# A nanobody against ribosomal protein uS8

The target is small ribosomal subunit protein uS8 from the Parcubacteria group.

Target sequence: MTDPIRDMFTRIRNAQAVSKKTVTLPFSKFKWQILKVLKDEHYVEEFIRRGRKNKKFIEVVLGYDEESRPRISSIEPMSKQSRRMYWGVADMRPARSGMGIYVVSTSKGVMSSYVAKKMNVGGEVICEIW

Starting nanobody, numbered sequentially along the chain: QVQLVETGGGLVQAGGSLRLSCVASGGTFKIIPMGWFRQAPGKERDFVAGIRWSGGYTYYQDSVKGRFTISRDNAKNTVYLQMNSLKPEDTAVYYCKARVLLLDKGGSALEVWGRGTLVTVSS

Predicted starting complex, target first:
Amino acid sequence: MTDPIRDMFTRIRNAQAVSKKTVTLPFSKFKWQILKVLKDEHYVEEFIRRGRKNKKFIEVVLGYDEESRPRISSIEPMSKQSRRMYWGVADMRPARSGMGIYVVSTSKGVMSSYVAKKMNVGGEVICEIW
Amino acid sequence: QVQLVETGGGLVQAGGSLRLSCVASGGTFKIIPMGWFRQAPGKERDFVAGIRWSGGYTYYQDSVKGRFTISRDNAKNTVYLQMNSLKPEDTAVYYCKARVLLLDKGGSALEVWGRGTLVTVSS
Repeated sequence: MTDPIRDMFTRIRNAQAVSKKTVTLPFSKFKWQILKVLKDEHYVEEFIRRGRKNKKFIEVVLGYDEESRPRISSIEPMSKQSRRMYWGVADMRPARSGMGIYVVSTSKGVMSSYVAKKMNVGGEVICEIW
Repeated sequence: QVQLVETGGGLVQAGGSLRLSCVASGGTFKIIPMGWFRQAPGKERDFVAGIRWSGGYTYYQDSVKGRFTISRDNAKNTVYLQMNSLKPEDTAVYYCKARVLLLDKGGSALEVWGRGTLVTVSS
């Protein structure tokens, strides 16, 4: 496993496939920043730091609708270790015809592509989620 | 619970105009984005225009840009599609779609489609 962000997306997808209420991830500041965007856009219900100072985890609370369908239909990595994907402000565009988002890592923080365009900043496109 | 109802479709001659409306109702919810899709006979359902409720950011399919305008009325949970300079290739069933956060259901989210409204543009 050479890409911890791709690992996080895989763990979330696998947890949703079996309707788990939570999924546990090794902690990192970057994962935390991505999860804040996912919570703000209502793809996850909550995320909580757990564990001790020398072994920290993130517990992600997943969301489902009344028919037990998951809130996340797709998470696709956009930027890879072998090929980073960067967008300037002019490149920011709607994900999945406006029903999804791109998560972008910018100099002003990790945010959705809509927030990045509003703040007039570009960055690395981490994933498309819908 | 949450339902989208389109109105405003009909028959119009080429070069004419129509205004579509889509009202979201049923329960307590927050709209995240809302938009319009269309399906011509024998074709797949295609994106037309959309609006993000927060910030009002709009976006359009290239073929309708400059001719169609999407707008909203926050108080009425309504999105509009003003369609000008209509062409026969705009003939389709127009569907409204939204992603909503259900505030009375612990913050669950879902995507909802309307039933559609037929627009026919005659030459």

All structures and outcomes here come from computation, not experiment.

## CDR3, CDR2 and their target partners

With K97D/G106Y in place, the binder is predicted to fall far below the starting design, our first reference. In CDR3, K97 lies against target M99 and near the like-charged target R96, while G106 only grazes the target. Aspartate might seem a natural partner for R96, but the variant has no reliable pose, leaving the cause unresolved.

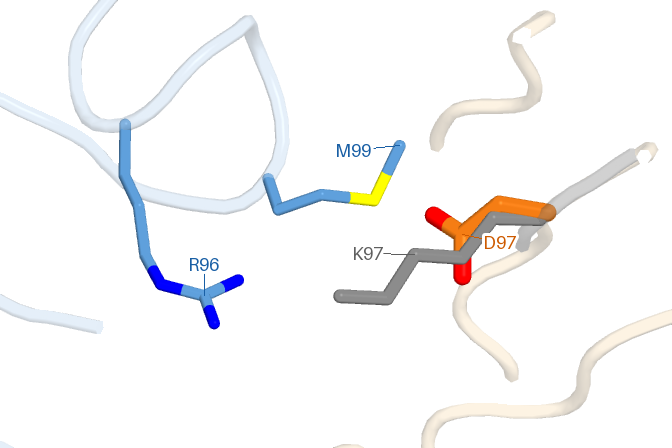
K97D laid onto the starting pose near target R96 and M99, with the old side chain gray, the new one orange and target residues blue. Throughout, dashed lines are the polar contacts of just the one model drawn; the description keeps to bonds found in a majority of the models.

G55I in CDR2 is expected to make a better binder. The glycine has no steady contact, whereas I55 hydrogen bonds to target K118 through its backbone. A branched side chain may help settle the loop against this helix. G55I joins the reference.

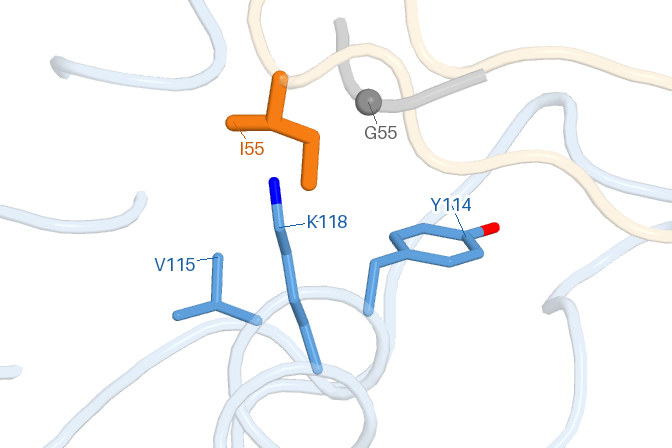
G55I beside target Y114, V115 and K118.

For R52A/I55T/Y57L, modelled engagement of the target wanes sharply, and no dependable pose emerges. In the reference, binder R52 forms a salt bridge with target E41, hydrogen bonds to the backbone of target G98 and G100, and rests on target Y114. Alanine cannot supply those polar contacts, a plausible cause, although binder I55 and Y57 also change where they meet the target's Y114–K118 stretch.

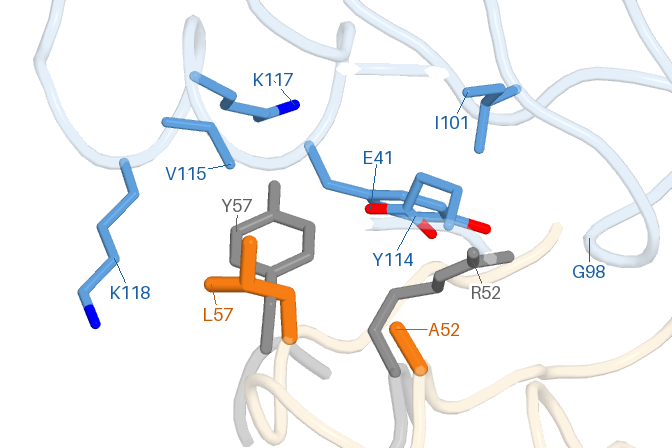
R52A and Y57L near target E41, G98, Y114, K117 and K118.

Under I32M/G107N/S108M, predicted affinity drops steeply. Binder M32, in CDR1, adds target E41 to its contact with H42. In CDR3, N107 keeps the backbone hydrogen bond to target R71, and M108 reaches target Y64 as well as D65. Binder E111 leaves target M99, but these mostly richer contacts do not explain so large a loss.

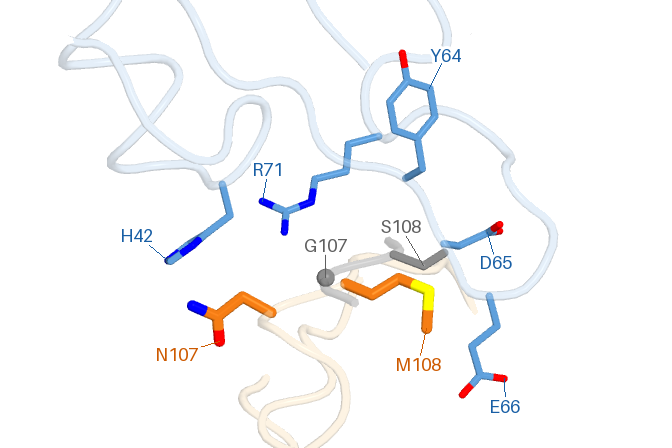
S108M and G107N near target Y64, D65, E66 and R71.

With R52V/R99H, the binder is expected to underperform the reference badly, again without a credible pose. The mutations remove both the R52 network and the CDR3 arginine that hydrogen bonds to the backbone of target E41 and R71. Two variants lacking R52 now lose their pose, suggesting it is an anchor, though neither isolates it.

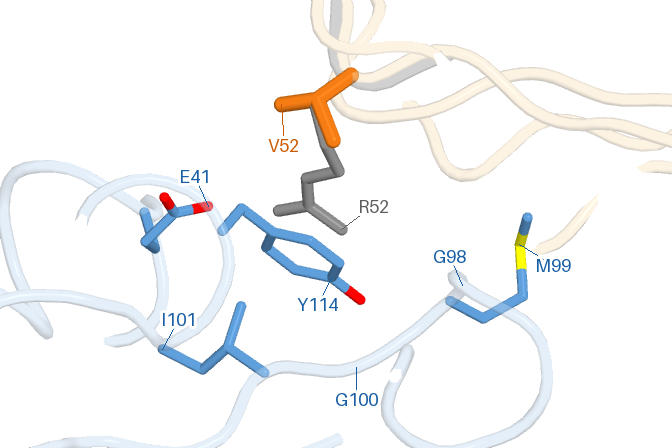
R52V laid onto the reference pose near target E41, G98, G100 and Y114.

## Around target R71 and K118

G106R/G107P is a predicted improvement. Binder R106 barely reaches the target, and P107 retains the glycine's backbone hydrogen bond to target R71. Elsewhere, binder K105 regains a salt bridge with target E66, and I55 settles against target Y114. Replacing two flexible glycines may hold CDR3 nearer its bound shape. Both mutations are carried forward.

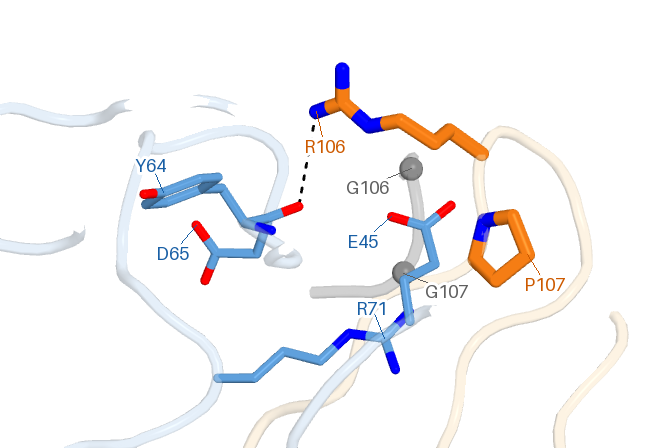
G107P and G106R near target E45, Y64, D65 and R71.

For Y57V/A109L, computed engagement intensifies. In CDR2, the smaller V57 trades target Y114 and K117 for K118, and neighboring T58 gains a backbone hydrogen bond to K117. In CDR3, A109 touches only target R71, while leucine also covers H42 and Y43, rings well suited to a nonpolar partner. Binder R99 shifts from the target's E41 and H42 backbone to that of M99. Either mutation could be responsible, and both enter the reference.

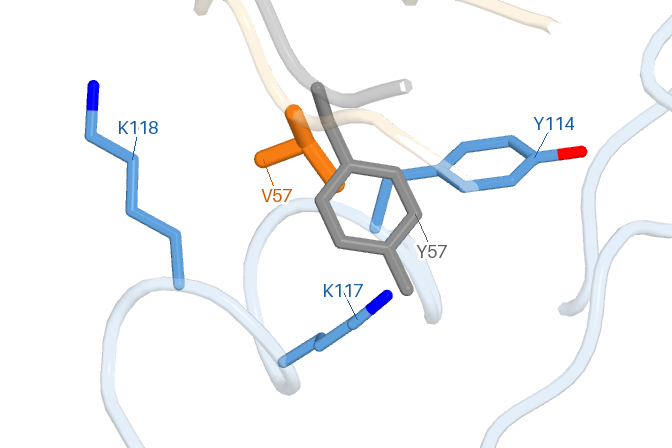
Y57V beside target Y114, K117 and K118.

Under P107Y, predicted affinity moves downward. The tyrosine only brushes target R71, and the backbone hydrogen bond disappears. Loop shape seems more useful here than a large side chain.

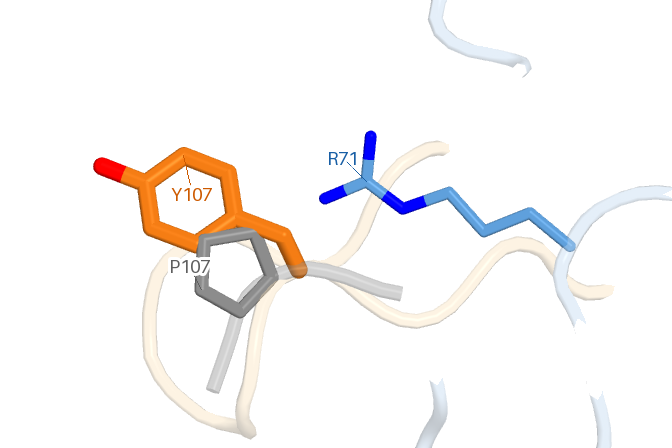
P107Y beside target R71.

## Target Y114 and its surroundings

With I55W/L101Y, the binder is predicted to trail the reference by a wide margin. Binder W55 still meets target Y114 and V115 but loses the backbone hydrogen bond to K118, and binder Y59 loses its hold on target G98. In CDR3, Y101 lies on target H42 as leucine does. The bulky indole may be displacing CDR2.

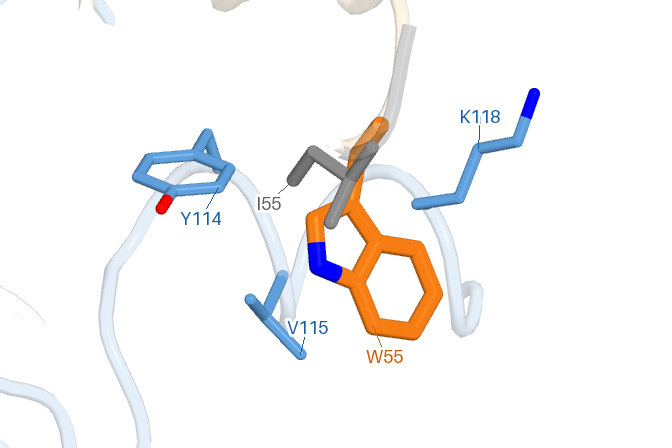
I55W against target Y114, V115 and K118.

Y59W/L101R/R106Y is expected to give a weaker binder. W59 keeps its packing against target P94, G98 and Y114 but lacks tyrosine's hydrogen bond to the G98 backbone. Binder R101 gains a hydrogen bond to target H42 and a salt bridge with E45, yet approaches the positive target R71. Binder Y106 spreads over target Y64, D65 and E66. The lost bond or the repulsion may outweigh these gains.

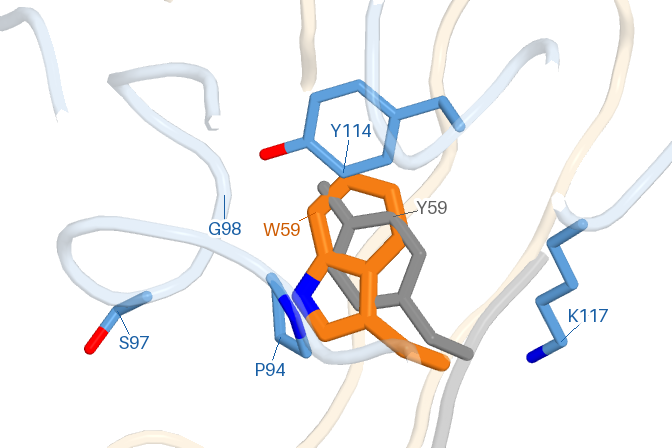
Y59W near target P94, G98 and Y114.

For I55P/R106K, predicted engagement wanes. Binder P55 preserves the backbone hydrogen bond to target K118 but gives up Y114 and V115, while binder K106 comes to rest on target D65. Isoleucine's nonpolar packing may therefore matter alongside the bond, although the lysine could also contribute.

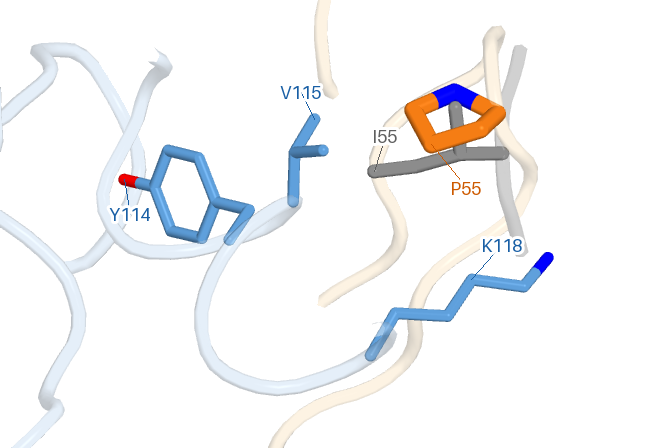
I55P beside target Y114, V115 and K118.

## CDR3 along target E66, H42 and Y43

Under K105R, computed affinity is about unchanged. Both side chains form a salt bridge with target E66, so either positive residue appears to serve. The reference keeps lysine.

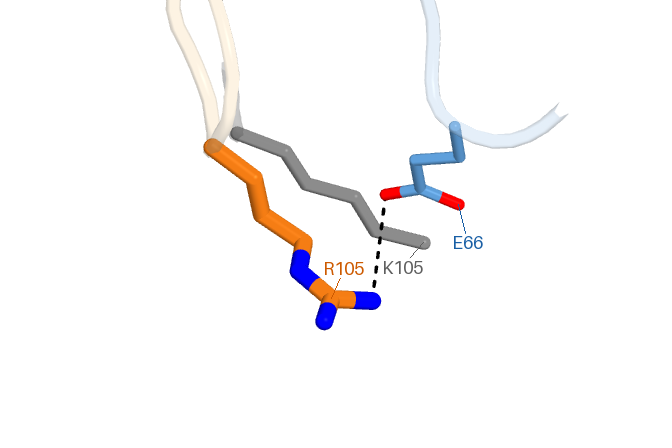
K105R beside target E66.

With L101Y alone, the binder is predicted to match the reference, which stays as it is. Tyrosine and leucine both lie against target H42. This points to the tryptophan as the likely liability in I55W/L101Y.

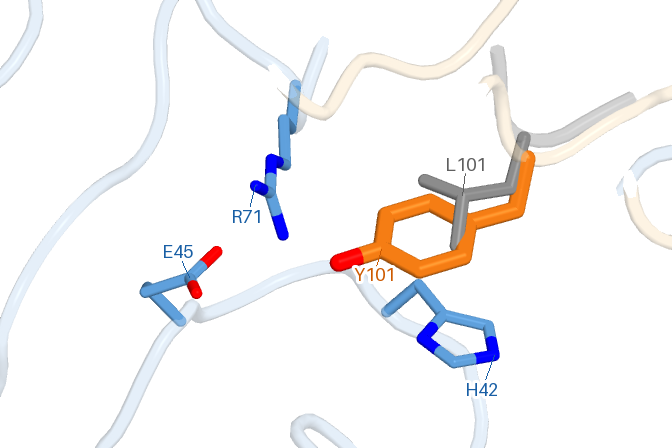
L101Y near target H42, E45 and R71.

P33A/R99K/L101Y is predicted to bind better. In CDR1, A33 only skims target G98 and M99, where proline packs. Binder K99 keeps arginine's hydrogen bonds to target Y43 and the M99 backbone and now also packs against M99, perhaps using room the proline leaves. Binder Y101 stays on target H42, and R106 reaches target E66. The gain comes despite a few lost contacts, including binder Y59's bond to target G98. Since L101Y alone is neutral, the other mutations likely matter. All three are carried forward.

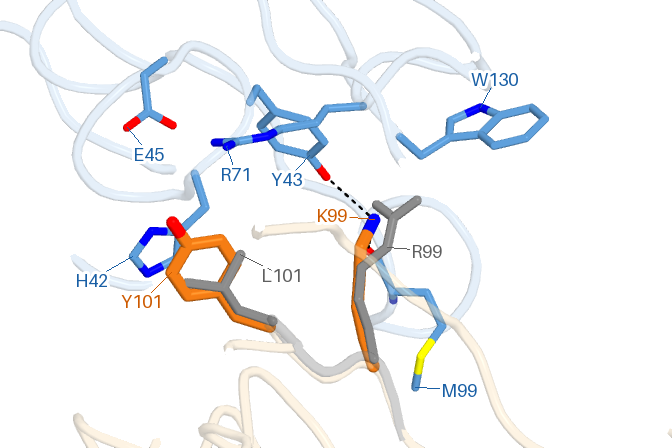
R99K and L101Y near target H42, Y43 and M99.

For P107G/S108L/L109H, modelled engagement weakens. Binder G107 loses the backbone hydrogen bond to target R71, and R106 leaves target E66. Binder L108 touches target D65 as serine does, while H109 stays on target H42 and Y43 and adds a hydrogen bond to the H42 backbone. Glycine makes the R71 bond in the starting design, so proline may simply secure it more dependably.

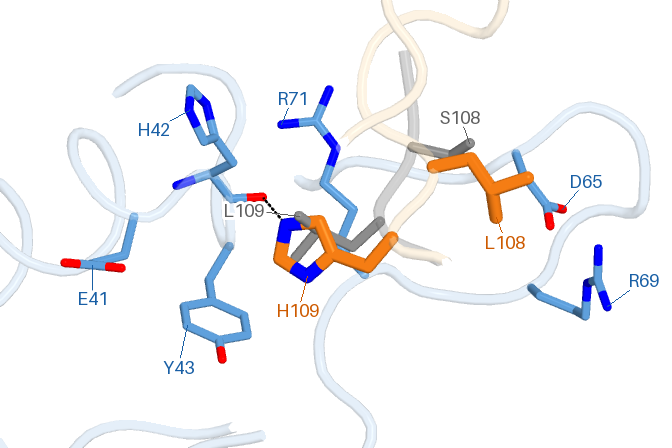
L109H and S108L near target H42, Y43, D65 and R71.

Under V100L/Y101L, predicted affinity holds about level. Binder position 100 has no steady contact with either side chain, and L101 takes tyrosine's place on target H42, consistent with the two being interchangeable. Neither mutation is kept.

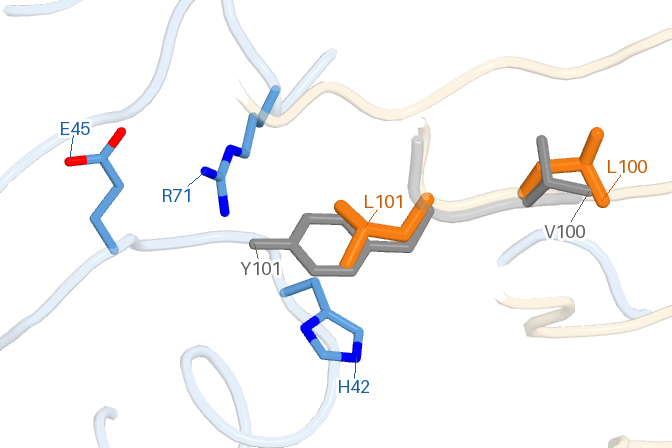
Y101L and V100L near target H42, E45 and R71.

## What the target asks of a binder

The best design carries P33A/G55I/Y57V/R99K/L101Y/G106R/G107P/A109L. It has a confidently modelled interface and is predicted to bind far better than the start.

Final sequence: QVQLVETGGGLVQAGGSLRLSCVASGGTFKIIAMGWFRQAPGKERDFVAGIRWSIGVTYYQDSVKGRFTISRDNAKNTVYLQMNSLKPEDTAVYYCKAKVYLLDKRPSLLEVWGRGTLVTVSS

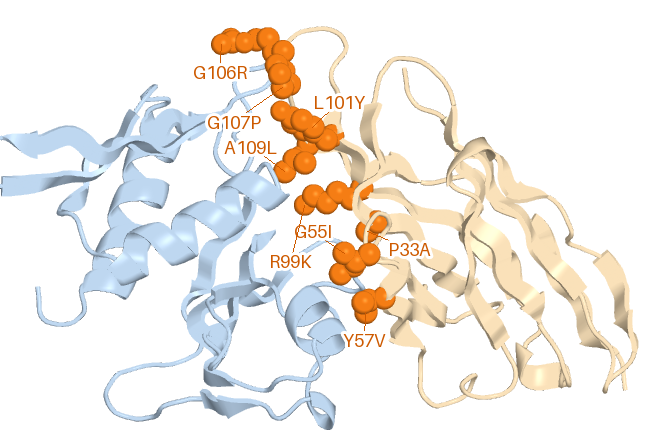
The final complex, with the target pale blue, the binder pale orange and side chains that differ from the start as orange spheres.

In CDR2, the predictions favor arginine at 52 to link target E41 with the G98 and G100 backbone. They favor isoleucine at 55, against target Y114 and V115 with its backbone bonded to K118. Valine suffices at 57, and tyrosine at 59 covers target P94 and Y114.

In CDR3, they favor lysine at 99 between target Y43 and M99, together with alanine at CDR1 position 33. Leucine or tyrosine at 101 and leucine at 109 suit target H42. Positive residues at 105 and 106 face target E66, and proline at 107 supports the backbone bond to target R71. The binder also retains framework F37 and F47 on target S97, K97 on target M99, and E111 paired with target R96.

The predictions disfavor tryptophan at 55 and tyrosine at 107. Replacing R52, reversing the charge at 97, putting proline at 55 or enlarging S108 also looks risky, though each is seen only alongside other mutations. Extra contacts alone do not ensure better predicted binding.